Biochemist: The target is a TtsA-like glycoside hydrolase family 108 domain-containing protein: MADFSQFLPIVLRNEGGWVDNPHDPGGATNKGITFYTFKKYAHLLNMAPTLANLKKMTDEQAGRIYKVEYWDPIFGDEIQYQNLANIFCDFHVNAGYHAIELFVKILNTLGNNYHPSRLTRRIMSSLNDHDSTEVYMEYKSGRISYYRELAQEHPVLRVFLKGWIARVNSFPDVVVPGRTTPACETGN

The starting nanobody, numbered sequentially rather than by an antibody scheme, is: QLQLQESGPGLVKPSETLSLTCTVSGGSINSRDYAWGWIRQPPGKGLEWIGHIHHDGDTDYNPSLENRVTISVDTSKNQFSLKLSSVTAADTAVYYCARLFRFMAGPLVPDVRGQGTLVTVSS

Predicted structure:
């Protein structure tokens, strides 16, 4: 079963520290958590919902927000393959409900017929009927396609595309059974 | 192809309330992917952010204006609005509405802007 404590260092490494915008307080972030998201969870952390407290937020406090807002809604603790849980939650952090839509779309192309906007325990149990490495690699490929389409639809976002692709590529490539290239193609 | 169009009076008297509406077409204002904002450009000056509203009604305002500004959403009309009270000549500017793309863990990025509307504060 996937472990949130293995995911948290990944997302914290990929997100910056404190970023300030004195002309737009809603643009401030710390550890990848926006002021908007922090205000939503500040009372859970026993903190007043202020920019000063966002700046003081520790890794442990950020982790509590990441777990409740992003990991638990995708049933992260119940995903068997850690790499899949990591890449799925990382996309959920970045793109919200689009992460769930991609996941359900992949399951549907593998022989299911789920509503694309819903994720349930029953849907997650069907993951056991599929090769987790195949689902993971399809998810990784699907994230790349999402960002490329996003940059085409929103030209102002093109400046982020290289970083988004690099972020996806930081998740390891794995061998999927039946997709392995023939071993004898190394002629000199 | 989402479009934003500002509407409202082009002339406002000092001490009164500036009121603008932004009509969103080609997409829904009720989306978790976006926030909706107002910016302005006084004559001969740079862009100044006024504030924005999120899909759940939460607002963030420029601290220099927060005592005078209200941004609201009408999902039934697919519109959002700006009210700026107690205006002076310093509030004369071109006002733009904008859609702000929101990554959950990243900055707000303006990706669509209206054409802008000039509002003059004068007697």
């Amino acid at each position: 079963m996937a472990d949130f404590s293995q995911f948290l260092p990944i997302v914290l490494r990929n997100e910056g520290g404190w970023v300030d915008n004195p002309h737009d307080p809603g643009g401030a972030t710390n550890k990848g958590i926006t002021f908007y998201t922090f205000k939503k969870y500040a009372h859970l952390l026993n903190m007043a919902p202020t920019l000063a407290n966002l700046k003081k937020m520790t890794d442990e406090q950020a982790g509590r927000i990441y777990k409740v807002e992003y990991w638990d809604p995708i049933f992260g603790d119940e995903i068997q393959y850690q790499n899949l849980a990591n890449i799925f939650c990382d996309f959920h952090v970045n793109a919200g409900y689009h992460a769930i839509e991609l996941f359900v779309k992949i399951l549907n192309t593998l022989g299911n017929n789920y509503h694309p906007s819903r994720l349930t325990r029953r849907i997650m149990s069907s993951l056991n009927d599929h090769d987790s490495t195949e689902v993971y690699m399809e998810y990784k490929s699907g994230r790349i396609s999402y960002y490329r389409e996003l940059a085409q639809e929103h030209p102002v976002l093109r400046v982020f595309l290289k970083g988004w692709i690099a972020r996806v590529n930081s998740f390891p490539d794995v061998v999927v059974p039946g997709r392995t290239t023939p071993a004898c193609e190394t002629g000199n | 192809q989402l479009q934003l169009q500002e509407s409202g009076p082009g002339l406002v008297k000092p001490s009164e309330t500036l009121s603008l509406t932004c009509t969103v077409s080609g997409g829904s204002i009720n989306s978790r992917d976006y926030a909706w904002g107002w910016i302005r450009q006084p004559p001969g000056k740079g862009l100044e952010w006024i504030g924005h509203i999120h899909h759940d009604g939460d607002t963030d305002y420029n601290p220099s204006l927060e005592n005078r500004v209200t941004i609201s959403v009408d999902t039934s009309k697919n519109q959002f609005s700006l009210k700026l009270s107690s205006v002076t000549a310093a509030d004369t500017a071109v006002y733009y509405c904008a859609r702000l793309f929101r990554f959950m863990a990243g900055p707000l990025v303006p990706d669509v802007r209206g054409q802008g509307t000039l509002v003059t504060v004068s007697s």

Structural biologist: All the structures and binding outcomes here come from prediction, and none is measured.

Biochemist: What do the binder replacements M104N and P107R do in the first round?

Structural biologist: In CDR3, M104 rests against target Y70, while P107 has no steady partner. The pair is expected to enhance affinity and enters the parent sequence, the basis for further replacements. N104 hydrogen-bonds to target W164 and, backbone to backbone, to N94, while R107 grazes target T29 and T34. Binder F103 trades target N94 and L150 for F160. The new bonds may explain the gain, though neither replacement is isolated.

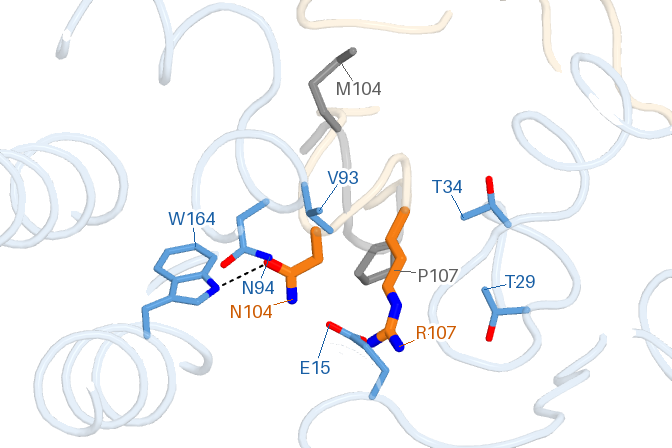
M104N and P107R are overlaid near target T29, T34, N94 and W164, with old side chains gray, new ones orange and target residues blue. Here and below, any dashes link polar atoms that lie close in one sampled model; the text counts only contacts that most of the models share.

Biochemist: What about R107W with L108S?

Structural biologist: R107 has only those light contacts, but L108 lies against target P25 and G26. Predicted affinity decreases, and no reliable pose emerges. Losing leucine's nonpolar contact or accommodating a bulky tryptophan could be responsible.

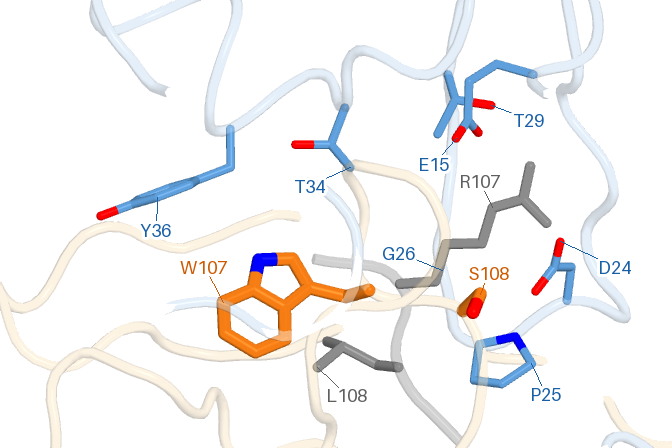
R107W and L108S are shown with target P25, G26, T29 and T34.

Biochemist: And N30S with D60N?

Structural biologist: N30 in CDR1 makes no lasting contact, and D60 in CDR2 forms a salt bridge with target K39. Predicted binding is unchanged, so the parent sequence stays. S30 remains free, and N60 skims target G26, Y36 and K39. Binder D58 also loses its bridge to K39 but gains a hydrogen bond to target Y36, so those charge pairs look dispensable.

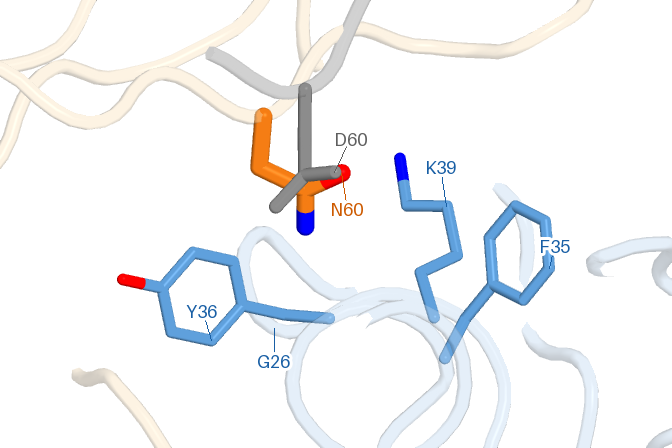
D60N is shown with target G26, Y36 and K39.

Biochemist: How do H54Y and R102K fare?

Structural biologist: H54 in CDR2 leans on target Y36, which binder R102 just brushes. Predicted affinity stays about level, and neither is kept. Y54 preserves the packing, plausibly because one ring substitutes for another, and K102 gives up only a marginal contact.

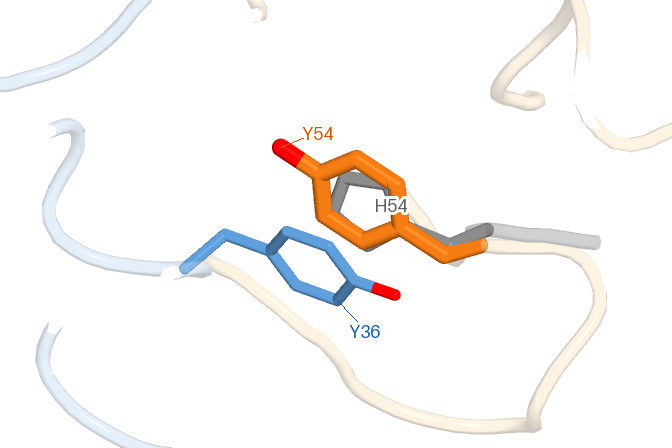
H54Y is shown beside target Y36.

Biochemist: What happens with R32L, H54A and R107G?

Structural biologist: R32 in CDR1 sits against target Y97, H54 against target Y36, and R107 near target T29 and T34. The combination is predicted to weaken binding. L32 retains its contact, but A54 and G107 have none, and binder D56 loses hold of Y36. Stripping side chains from around that tyrosine may loosen the patch.

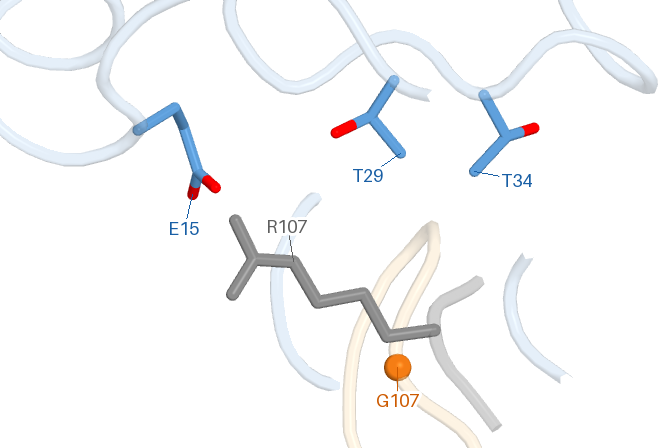
R107G is shown with target E15, T29 and T34.

Biochemist: And Y34K, D58I and G106L?

Structural biologist: Binder Y34 meets target H154, D58 engages target Y36 and K39, and G106 grazes target T34. Predicted binding is greatly reduced. Without a dependable pose, I can only suggest that leucine crowds a space suited to glycine, or that lysine cannot replace the aromatic packing.

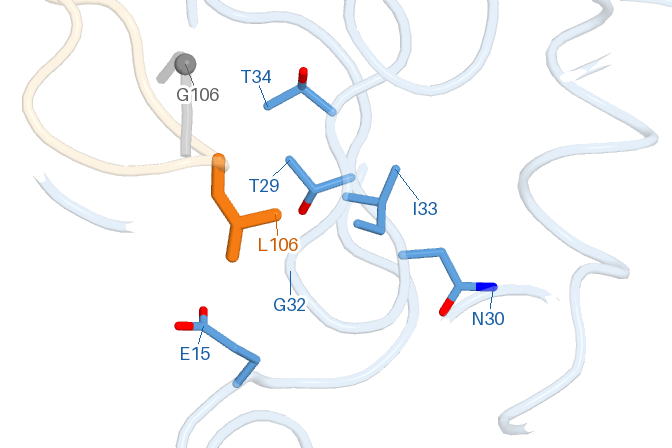
G106L is overlaid on the parent pose near target T29, G32 and T34.

Biochemist: What comes of H55Y with D111G?

Structural biologist: H55 lightly touches target Y36, and D111 in CDR3 hydrogen-bonds to target H154. This pair is expected to reduce affinity sharply, and its placement is uncertain. Glycine has no carboxylate to offer the histidine, a plausible cause, although Y55 may contribute.

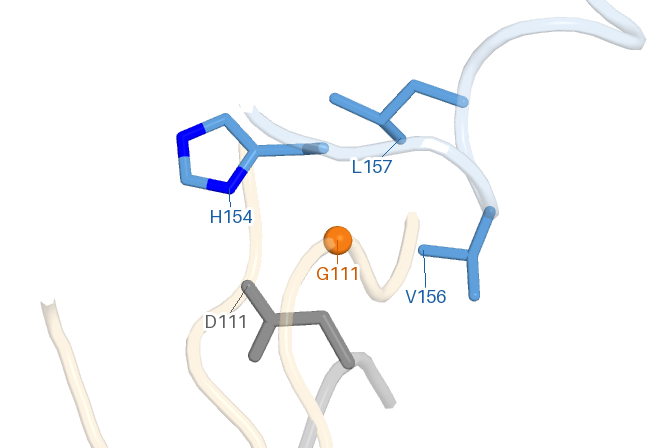
D111G is shown with target H154, V156 and L157.

Biochemist: How about D33P, T59S and R107Q?

Structural biologist: D33 in CDR1 hydrogen-bonds to target Y97 and H98, the T59 backbone bonds to target K39, and R107 skims target T29 and T34. Predicted affinity decreases steeply, with no trustworthy pose. I suspect proline, which removes a polar side chain and constrains the loop.

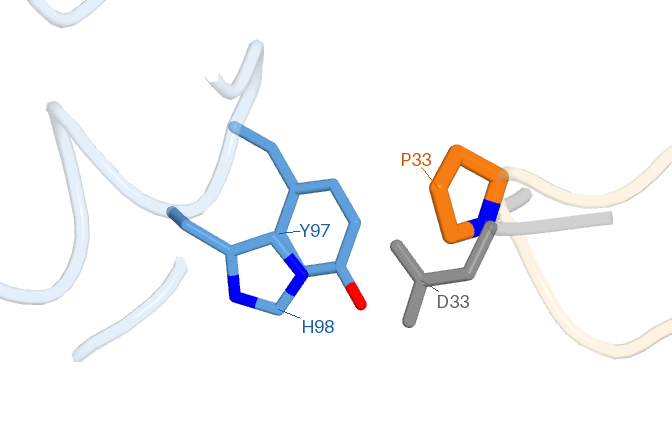
D33P is overlaid on the parent pose beside target Y97 and H98.

Biochemist: What do D58W and D60Y do?

Structural biologist: Both aspartates pair with target K39, and D58 also contacts target Y36. Predicted binding is essentially unchanged, so the parent sequence stands. W58 lies against target F35, Y36 and K39, and Y60 against target G27 and F35. Aromatic packing seems to offset the lost salt bridges.

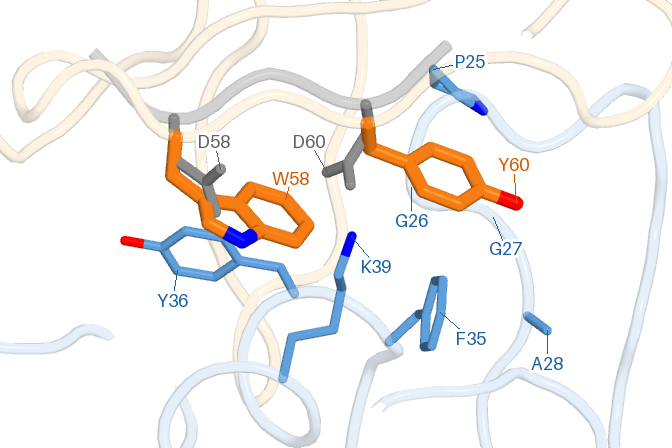
D58W and D60Y are shown with target G27, F35, Y36 and K39.

Biochemist: And T59D, G106K and V109W?

Structural biologist: T59 bonds through its backbone to target K39, G106 borders target T34, and V109 nestles against target V156 and L157. The variant is predicted to bind more weakly. Its contacts are unresolved, but lysine and tryptophan may be too large for these CDR3 positions.

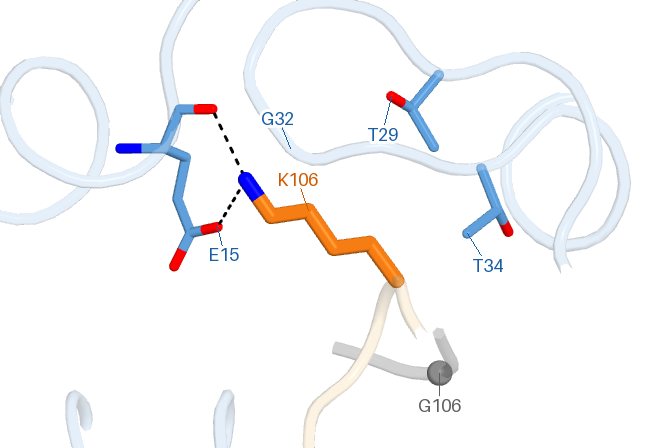
G106K is shown with target E15, T29, G32 and T34.

Biochemist: What about D33T with F101V?

Structural biologist: D33 holds target Y97 and H98, while F101 in CDR3 covers target L150, H154 and L157. The pair is predicted to weaken binding greatly, and no convincing pose appears. A second large loss involving D33 points toward its hydrogen bonds, though this round cannot separate the two replacements.

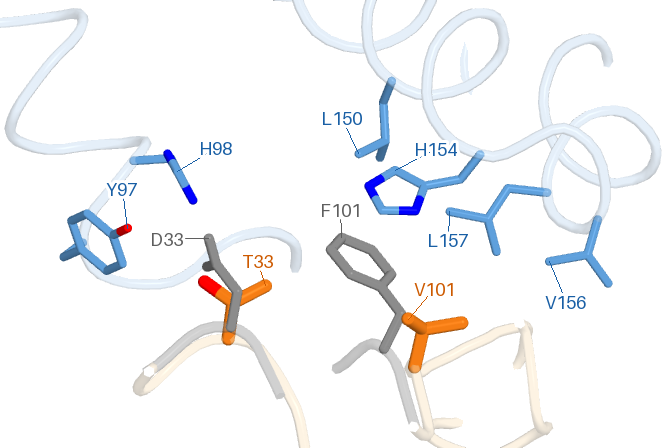
D33T and F101V are overlaid on the parent pose near target Y97, H98, H154 and L157.

Biochemist: How do F101I, R102K and N104G compare?

Structural biologist: F101 covers that same patch, R102 brushes target Y36, and N104 bonds to target N94 and W164. Predicted affinity holds steady, and none is carried forward. I101 still reaches target H154 and L157, K102 has no stable partner, and G104 keeps the backbone bond to N94. Apparently neither the phenyl ring nor the asparagine side chain is essential.

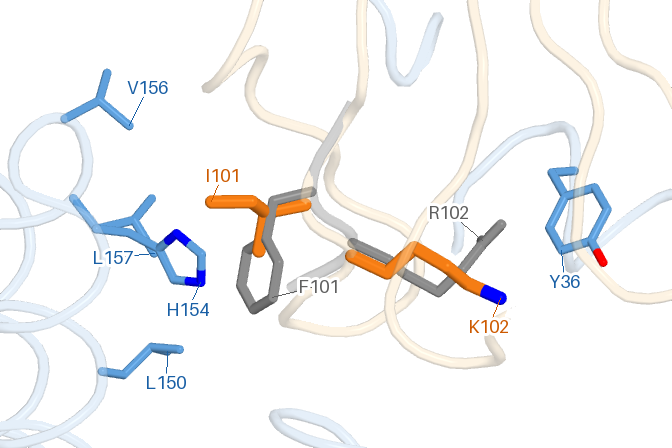
F101I and R102K are shown with target Y36, L150, H154 and L157.

Biochemist: And F101V with P110I?

Structural biologist: F101 contacts target L150, H154 and L157, and P110 rests on target P25. This variant is predicted to bind far more tightly and becomes the parent sequence. V101 retains H154 and L157, I110 grazes target V156, and binder R102 now hydrogen-bonds to the backbone of target V93 and N94. Removing the proline and the ring may let CDR3 settle differently. Since valine is accepted here, D33T looks the likelier cause of the earlier loss.

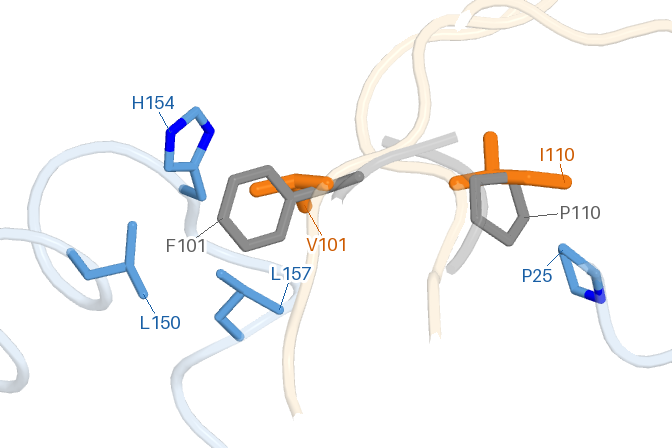
F101V and P110I are shown with target P25, L150, H154 and L157.

Biochemist: What follows from D60N, V101L and R102K?

Structural biologist: D60 now touches target Y36, and V101 target H154 and L157. R102 makes its bonds to the target backbone and lies against A95 there. Predicted binding is sharply reduced. N60 and L101 keep their partners, but K102 loses all of them. Lysine was tolerated when this position did little; it probably cannot reproduce arginine's spread of hydrogen-bond donors.

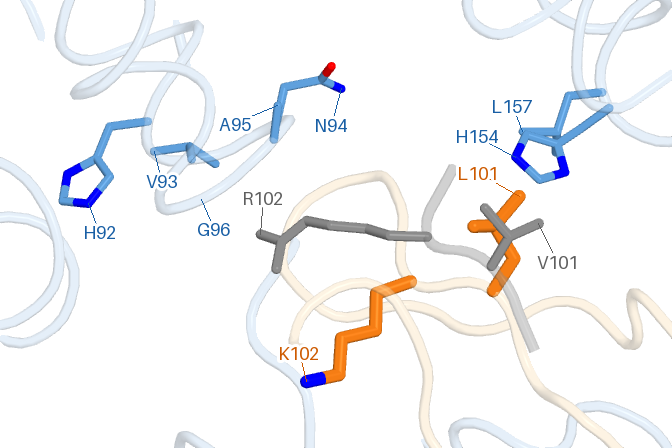
R102K and V101L are shown with target V93, N94, A95, H154 and L157.

Biochemist: What about H54Y, F103Y and I110V?

Structural biologist: Here H54 has no steady contact, F103 meets target F160 and bonds through its backbone to W164, and I110 skims target V156. Predicted affinity increases, and all three join the parent sequence. Y54 reaches target Y36, Y103 and V110 keep the earlier contacts, and binder V109 gains target F160, although binder R107 loses a salt bridge to target D24. Added packing may help, but no single replacement can take the credit.

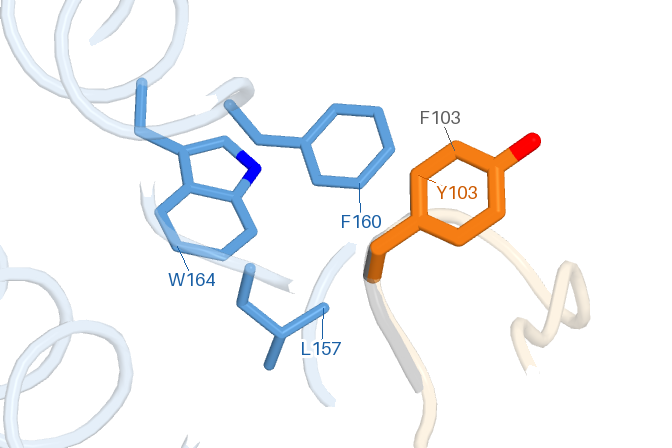
F103Y is shown with target L157, F160 and W164.

Biochemist: And D58N, Y103H and D111M?

Structural biologist: D58 hydrogen-bonds to target Y36, Y103 engages target F160 and W164, and D111 bonds to target H154. The set is expected to reduce affinity greatly and yields no reliable pose. Losing D111 again accompanies a large drop, though the smaller, more polar histidine may also suit F160 poorly.

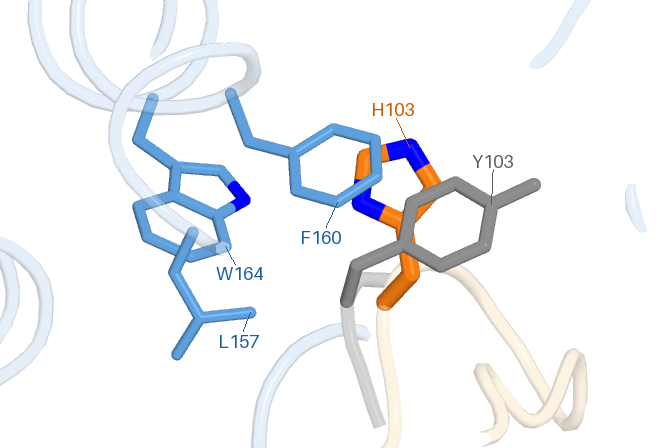
Y103H is shown with target L157, F160 and W164.

Biochemist: Which design ranks highest overall?

Structural biologist: The one carrying H54Y, F101V, F103Y, M104N, P107R and P110V, which has a confidently modelled interface and is predicted to bind far more tightly than the start: QLQLQESGPGLVKPSETLSLTCTVSGGSINSRDYAWGWIRQPPGKGLEWIGHIYHDGDTDYNPSLENRVTISVDTSKNQFSLKLSSVTAADTAVYYCARLVRYNAGRLVVDVRGQGTLVTVSS

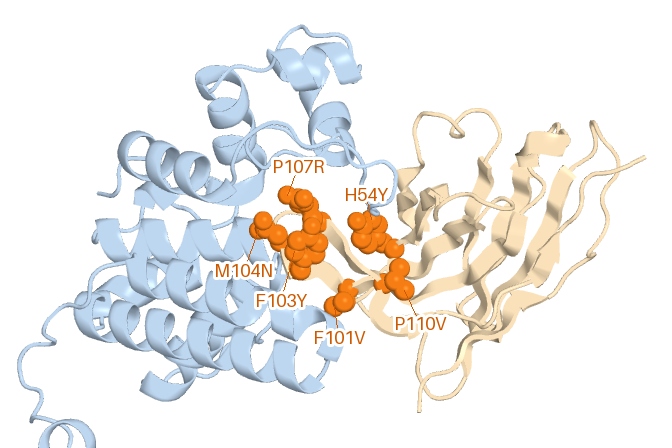
The whole final complex shows the target in pale blue and the binder in pale orange, with side chains that differ from the start as orange spheres.

Biochemist: So what does this target want from a binder?

Structural biologist: The predictions favor arginine at binder position 102, reaching the target backbone around N94, and aspartates at 33 and 111, facing target Y97 and H98, and H154, respectively. They favor compact nonpolar side chains at 101 and 109 against target V156, L157 and F160, and aromatic rings at 103 and 54 against target F160 and Y36. Valine or isoleucine at 110 works well alongside V101, and binder positions 58 and 60 accept acidic or aromatic residues.

They disfavor replacing either key aspartate, substituting lysine for an engaged R102, or adding bulk at 106 and 109. Because the replacements come in groups, each of these preferences remains an inference.